Student: How does a helical binder grip a site that mixes aromatic rings with acidic and polar groups? Burying the rings can help, but burying a polar group without a partner has a price. The target is CutA, a divalent-cation tolerance protein from Pirellulaceae.

Target sequence: MDDRPQLVVCLTTVSDQQQAETLAQSLIDQHLAACVQIDAPIKSYYRWDGKICVDPEVRLVIKTAADQSDALMRGLQKLHPYTQPQIVMLPCSDADPGYVDWVRRSINGETRQ

Starting binder, a 79-residue minibinder: SEEERRRRAAALLRALKHDLRGMETNIDNGDYEGAERVLEKVEEKIREAERIIGDDARLQKNLAELMEIYVRLLIRLYQ

Modelled complex:
Amino acid sequence: MDDRPQLVVCLTTVSDQQQAETLAQSLIDQHLAACVQIDAPIKSYYRWDGKICVDPEVRLVIKTAADQSDALMRGLQKLHPYTQPQIVMLPCSDADPGYVDWVRRSINGETRQ
Amino acid sequence: SEEERRRRAAALLRALKHDLRGMETNIDNGDYEGAERVLEKVEEKIREAERIIGDDARLQKNLAELMEIYVRLLIRLYQ
Repeated sequence: MDDRPQLVVCLTTVSDQQQAETLAQSLIDQHLAACVQIDAPIKSYYRWDGKICVDPEVRLVIKTAADQSDALMRGLQKLHPYTQPQIVMLPCSDADPGYVDWVRRSINGETRQ
Repeated sequence: SEEERRRRAAALLRALKHDLRGMETNIDNGDYEGAERVLEKVEEKIREAERIIGDDARLQKNLAELMEIYVRLLIRLYQ
């Protein structure tokens, strides 16, 4: 049994819906991702400057092939509206083979139009 | 519209906050070249924020707080 991941899910956040939509469109246009989902607004809690901070943000859930993850990371660094964005890659332990095939075709520019 | 401008200003201030966090991290790690690159983006966002915030008291207070942090980080970077 091959337990190496074939897909990754990437999580990142931006400041508002418009930034999320612009980023999602760019990732799809550049074939860095097969699918980008934009979540309902969230609140981010963290410590900074001696206090607990709470910021409204919009999360993107990005799906791509595992061997595309380095290219996606580099693309996000260039496309992201934050200068040093928080980007987390989550390997998928399993995925439907037909879905994996679709993802790979999408990022290779081979999907039907 | 004024509502759209206010929404853009709030999002800009949140992005500015994120950049200041990144700048601080770079300074803490001794990556002064990285901090200077972030500083350029920080200063761009400050100028834009000053242009679009208007008279919203909450947004003005938020910008003032971020500006205090910006000044402290400048001092750390160039000392």

Tutor: The structures, and every gain or loss of binding, are computed rather than measured. Each variant is built on the running best and compared with it. Swaps always refer to binder residues.

Student: Take K17L with R21K, both in helix 1. Lys17 hydrogen-bonds to target Tyr46, packs against Trp48 and Cys53, and salt-bridges to Asp55. Arg21 lies against target Tyr46 and Trp48. Does the variant retain, exceed or fall short of the starting binding?

Tutor: It is predicted to fall short, with no reliable placement on the target. Leucine can form neither the hydrogen bond nor the salt bridge, though either swap could be responsible.

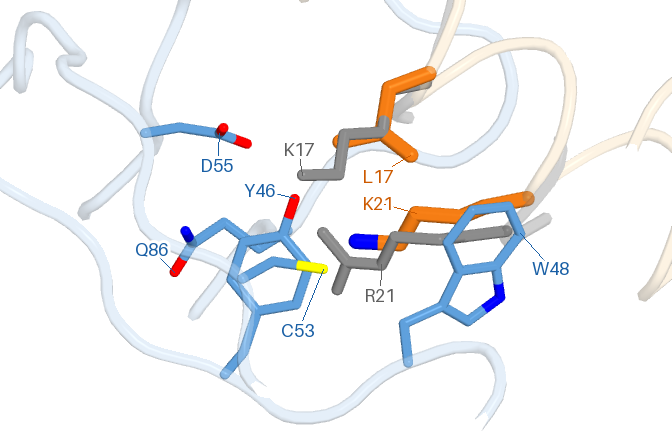
K17L and R21K near target Tyr46, Trp48, Cys53 and Asp55, with old side chains gray, new ones orange and target residues blue. Only one of the repeated predictions is pictured each time, with dashes for its possible hydrogen bonds; the discussion ignores those that don't recur across predictions.

Student: Leu20 rests on target Trp48, and Gly22 grazes target Gln84. Do L20K and G22P cost us anything?

Tutor: Yes, predicted binding drops sharply, and the binder's position becomes uncertain. Proline tends to break helices, and lysine puts a charge where a hydrophobic group met the ring. Both are plausible causes.

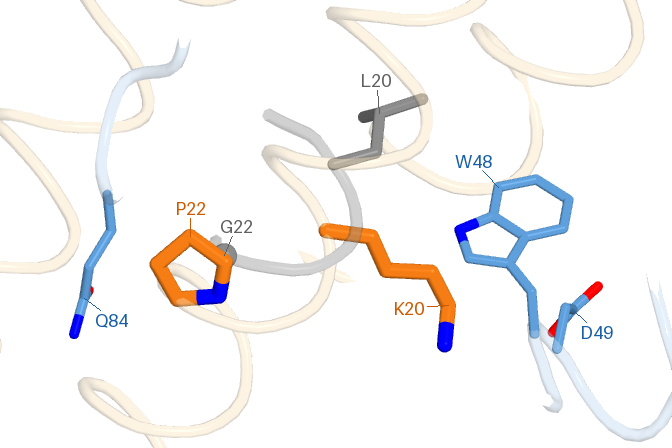
L20K and G22P beside target Trp48, Asp49 and Gln84.

Student: Asp19 hydrogen-bonds to the backbone and side chain of target Thr83, while Met23 brushes target Gln84. Weaker or stronger with D19E and M23F?

Tutor: Neither, by prediction, so the running best stays. Glu19 keeps the bonds to Thr83, suggesting a longer acid can serve. Phe23 finds no stable partner, and binder Ala11 and Ala15 lose contacts with target Ser15 and Tyr82, respectively.

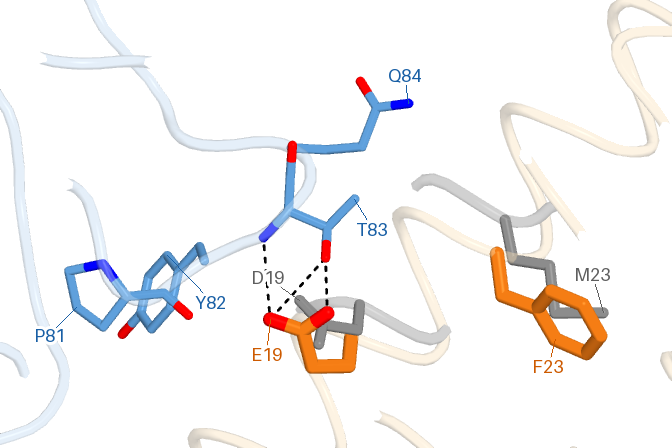
D19E and M23F near target Tyr82, Thr83 and Gln84.

Student: His18 hydrogen-bonds to target Glu57 and packs against Tyr82. Arg47, in helix 2, has no lasting target contact. Do H18N and R47E strengthen binding?

Tutor: Yes, predicted binding strengthens, and both swaps carry forward. Asn18 stays against Tyr82 and bonds to the target's Gln84 backbone instead of Glu57. The hydrogen bond to target Tyr46 passes from binder Lys17 to Arg21. The compact amide may fit better, but Glu47, though still out of contact, could contribute.

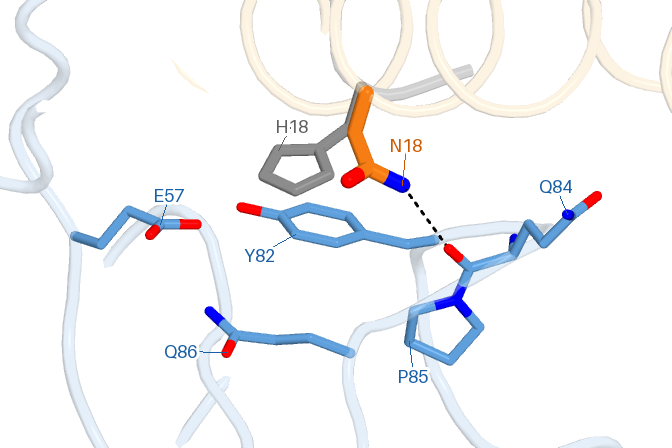
H18N with target Glu57, Tyr82 and Gln84.

Student: Glu4 has no regular partner on the target, and Glu24 hydrogen-bonds to target Trp48. Do E4R and E24L strengthen the binder's hold?

Tutor: No, the modelled hold weakens. Arg4 stays unengaged, and Leu24 hardly reaches Trp48, whose ring NH probably prefers an acceptor. Hydrogen bonds appear at target Thr83 and Gln84, but contacts with Ser15, Tyr82 and Asp55 are lost.

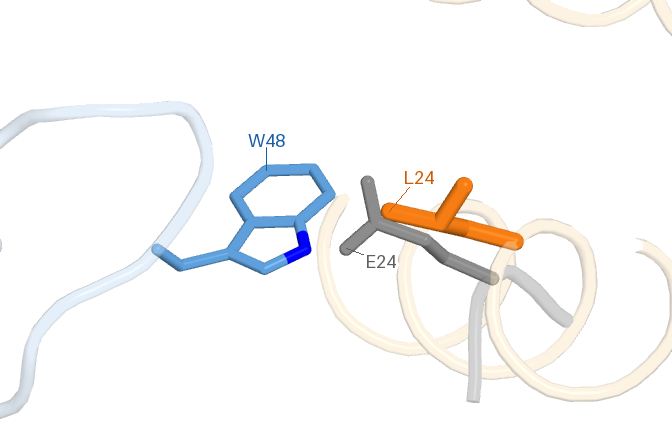
E24L next to target Trp48.

Student: Arg8 skims target Gln18, and Asn26 hydrogen-bonds to target Gln84. How does a variant with R8Q and N26M compare with the running best?

Tutor: Its predicted binding falls short. Gln8 loses touch, and Met26 only grazes Gln84, lacking the amide for that bond. Binder Arg21 also loses its bond to target Tyr46, and binder Glu24 sits near target Asp49, where like charges may repel.

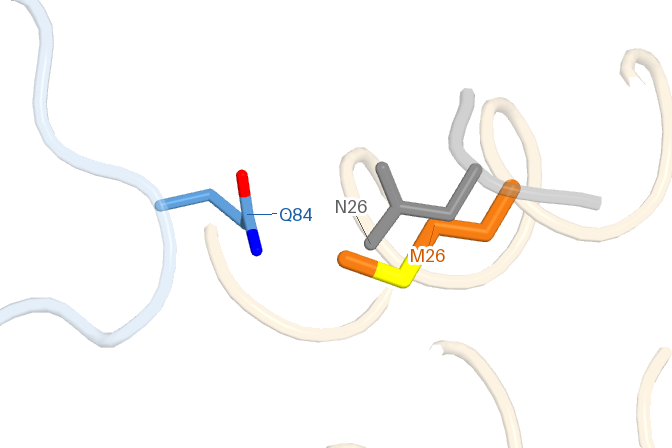
N26M next to target Gln84.

Student: Asp19 bonds to target Thr83, and Arg21 now bonds to target Tyr46 while covering Trp48. Is there a cost to D19Y with R21Y?

Tutor: Yes, a large predicted loss, with no dependable pose. Bulky rings probably cannot reproduce the acid's hydrogen bonds or arginine's flexible fit.

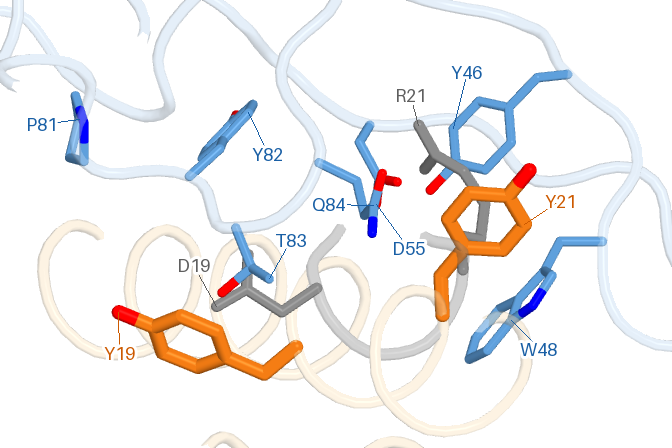
D19Y and R21Y among target Tyr46, Trp48 and Thr83.

Student: Asn18 touches target Tyr82 and bonds to the Gln84 backbone, and Asn26 also bonds to that glutamine. Weaker or stronger with N18L and N26Y?

Tutor: Weaker, in the prediction. Leu18 still meets Tyr82, but Tyr26 only brushes target Thr83 and Gln84, and the bonds to Gln84 disappear. The binder shifts and loses contacts at target Ser15 and Asp16, so the amides may have helped position it.

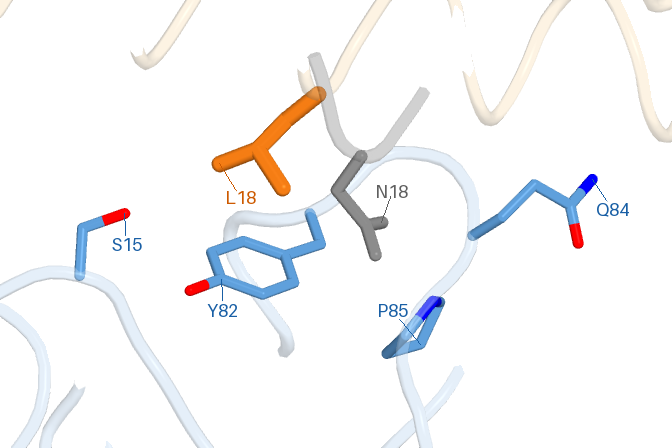
N18L near target Ser15, Tyr82 and Gln84.

Student: Ala11 makes a backbone hydrogen bond with target Ser15 and sits against Asp16. Gly22 just reaches target Gln84. Do A11N and G22N strengthen binding?

Tutor: No, computed binding gets much weaker. Asn11 bonds to Asp16 and Asn22 to the Gln84 backbone, yet binder Arg14 loses its bonds to target Ser15 and Pro56, and binder Ala15 leaves target Tyr82. The added bulk may keep the helix from seating closely.

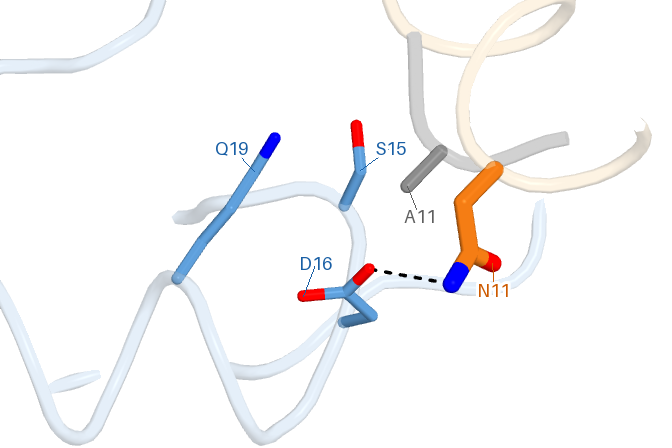
A11N with target Ser15, Asp16 and Gln19.

Student: Consider N18T with R21K. Asn18 meets target Tyr82 and Gln84, and Arg21 meets target Tyr46 and Trp48. Does the hold improve?

Tutor: No, it is predicted to weaken. Lys21 reproduces arginine's contacts, while Thr18 keeps Tyr82 but misses the Gln84 bond. That bond may matter, as may threonine's branching, which suits helices poorly.

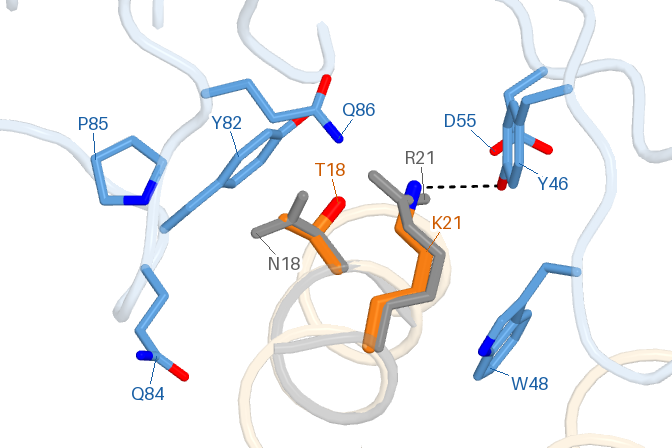
N18T and R21K with target Tyr46, Trp48, Tyr82 and Gln84.

Student: Arg14 bonds to the backbone of target Ser15 and Pro56 and packs against that proline. Lys41, in helix 2, leans on target Thr83. Do R14L and K41H retain, exceed or fall short of the running best's binding?

Tutor: They exceed it in the prediction, and both are kept. Leu14 packs against target Ser15 and Asp55, and His41 stays on Thr83, though binder Arg21 loses its bond to target Tyr46. Leucine may fill the space at a lower cost than burying arginine, but histidine's share is unknown.

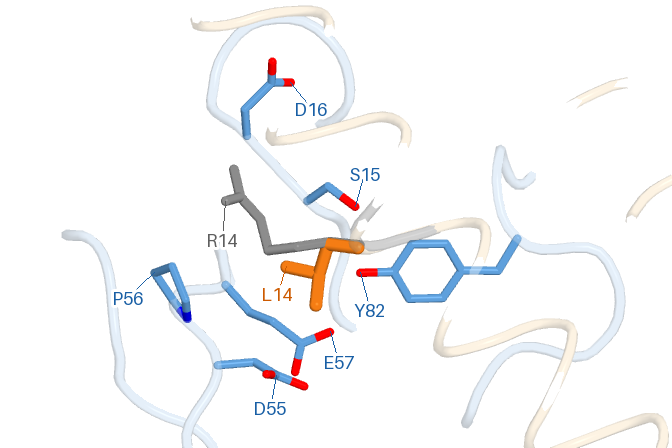
R14L among target Ser15, Asp55 and Pro56.

Student: Glu4 remains unengaged, and Arg21 lies against target Tyr46 and Trp48. Do E4K and R21K cost anything?

Tutor: Yes, predicted binding falls steeply, and no convincing pose emerges. Every variant with Lys21 has fared worse, hinting that arginine's flat guanidinium suits the rings. Still, lysine kept those contacts once and was never tried alone.

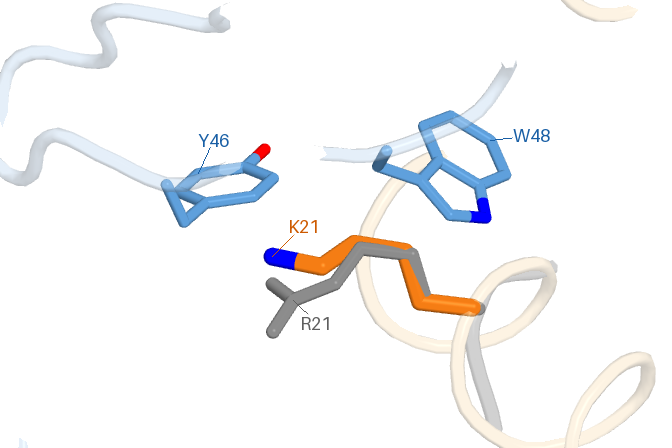
R21K, laid onto the earlier design's pose, beside target Tyr46 and Trp48.

Student: Leu14 packs against target Ser15 and Asp55, and Arg21 against Tyr46 and Trp48. Weaker or stronger with L14V and R21H?

Tutor: Predicted to be weaker. Val14 keeps leucine's partners, but His21 reaches only Trp48, and binder Lys17 slips off target Cys53. Histidine may be too short to span both rings.

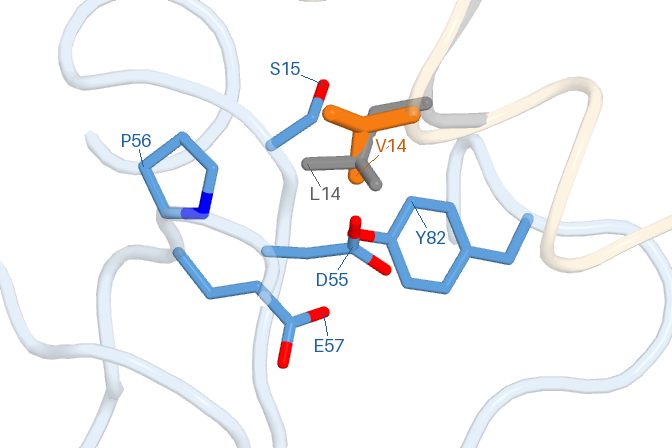
L14V near target Ser15, Asp55 and Pro56.

Student: Ala15 and Asn18 both lie against target Tyr82, and Asn18's bond to target Gln84 is absent from the running best. Do A15V and N18G strengthen binding?

Tutor: No, modelled binding weakens. Val15 stays on Tyr82, but Gly18 makes no lasting contact, and binder Val38 leaves target Thr83. Glycine probably uncovers part of the ring and loosens the helix.

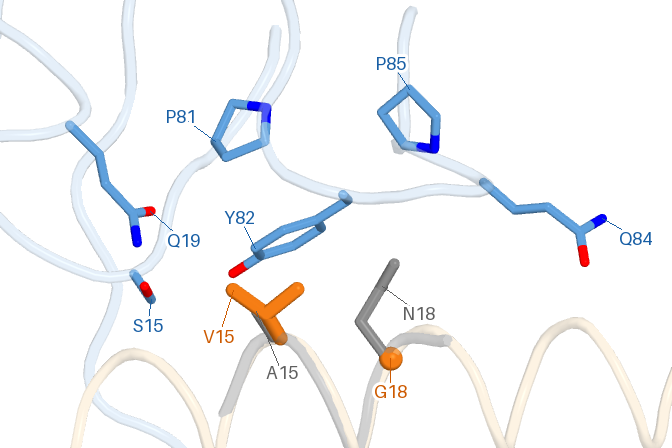
A15V and N18G around target Tyr82, Ser15 and Gln19.

Student: Leu14 sits on target Ser15 and Asp55, and Glu24 bonds to target Trp48. Do L14Y and E24Q tighten the hold?

Tutor: No, the predicted hold is far weaker. Tyr14 adds packing on target Pro56, Gln24 keeps the bond, and only binder Ala11's contact with target Asp16 goes. These contacts do not explain so large a drop.

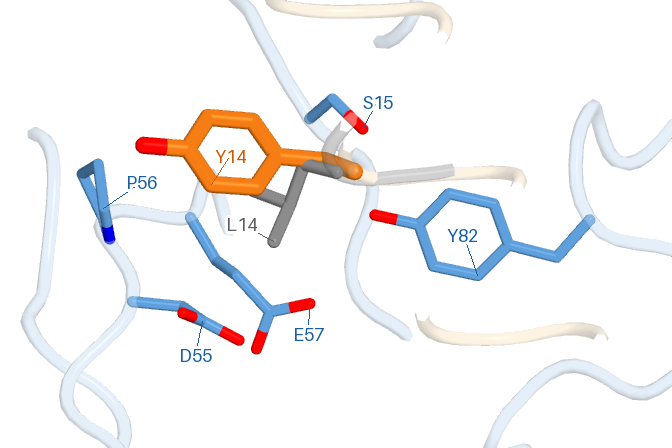
L14Y among target Ser15, Asp55 and Pro56.

Student: Lys17 again bonds to target Tyr46, besides meeting Trp48, Cys53 and Asp55. Asp19 bonds to target Thr83. Where do K17Y and D19T stand against the running best?

Tutor: Predicted binding falls far short, and the binder cannot be placed with confidence. Each swap removes a charge from a well-connected position, and either might account for it.

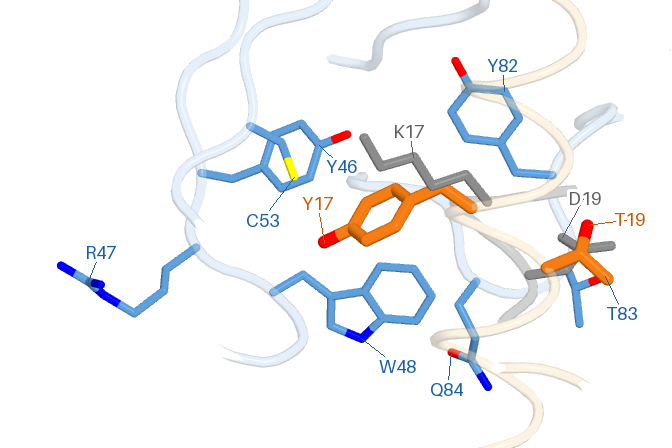
K17Y and D19T with target Tyr46, Trp48, Cys53 and Thr83.

Student: Ala15 touches target Tyr82, while Arg37, in helix 2, has no consistent target contact. Do A15T and R37Y cost us anything?

Tutor: No, predicted binding improves, and both are kept. Thr15 stays on Tyr82 and adds hydrogen bonds to target Ser15 and Gln19, while Tyr37 packs against target Thr83. Threonine offers a hydroxyl that the similarly shaped valine lacked, although either swap could supply the gain.

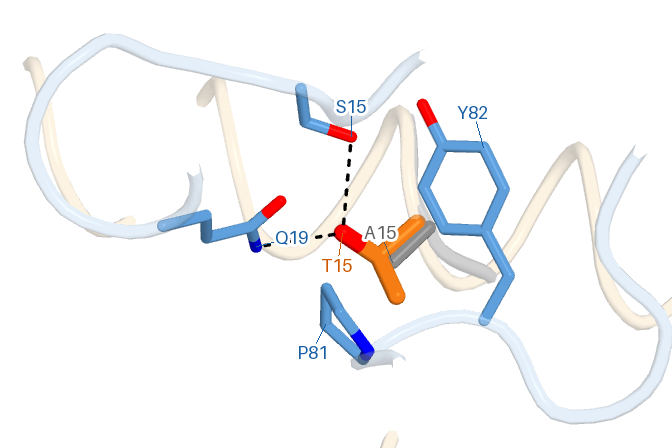
A15T with target Ser15, Gln19 and Tyr82.

Student: Which design is best overall?

Tutor: That one, carrying R14L, A15T, H18N, R37Y, K41H and R47E. It is predicted to bind far better than the start, with a confidently modelled interface.

Final binder: SEEERRRRAAALLLTLKNDLRGMETNIDNGDYEGAEYVLEHVEEKIEEAERIIGDDARLQKNLAELMEIYVRLLIRLYQ

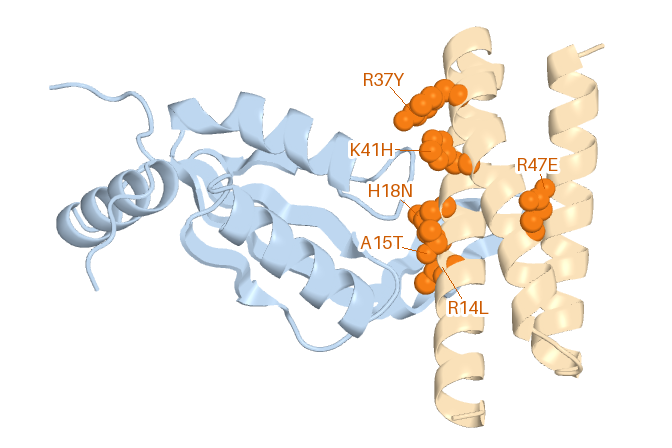
The whole final complex, with the target pale blue, the binder pale orange and side chains that differ from the start as orange spheres.

Student: What does this target want from a binder?

Tutor: The predictions favor an interface carried mainly by helix 1. Around target Tyr46 and Trp48, they favor lysine at binder position 17 to pair with target Asp55, hydrophobic leucine at 20, arginine at 21 across the rings, and a hydrogen-bond acceptor at 24. Binder Ile69 and Arg72 in helix 3 add packing and a salt bridge at target Asp49, though neither was varied.

Along target Tyr82 to Gln84, they favor asparagine at binder positions 18 and 26 and an acid at 19, with binder Tyr37, Val38 and His41 packing against target Thr83. Near target Ser15, they favor small alanine at 11, leucine at 14 and threonine's hydroxyl at 15.

They disfavor proline or new glycine within helix 1, tyrosine at 14, 17, 19 or 21, and hydrophobic replacements for the polar residues at 17, 18, 24 and 26. Since the swaps came in pairs, each single-position preference remains an inference.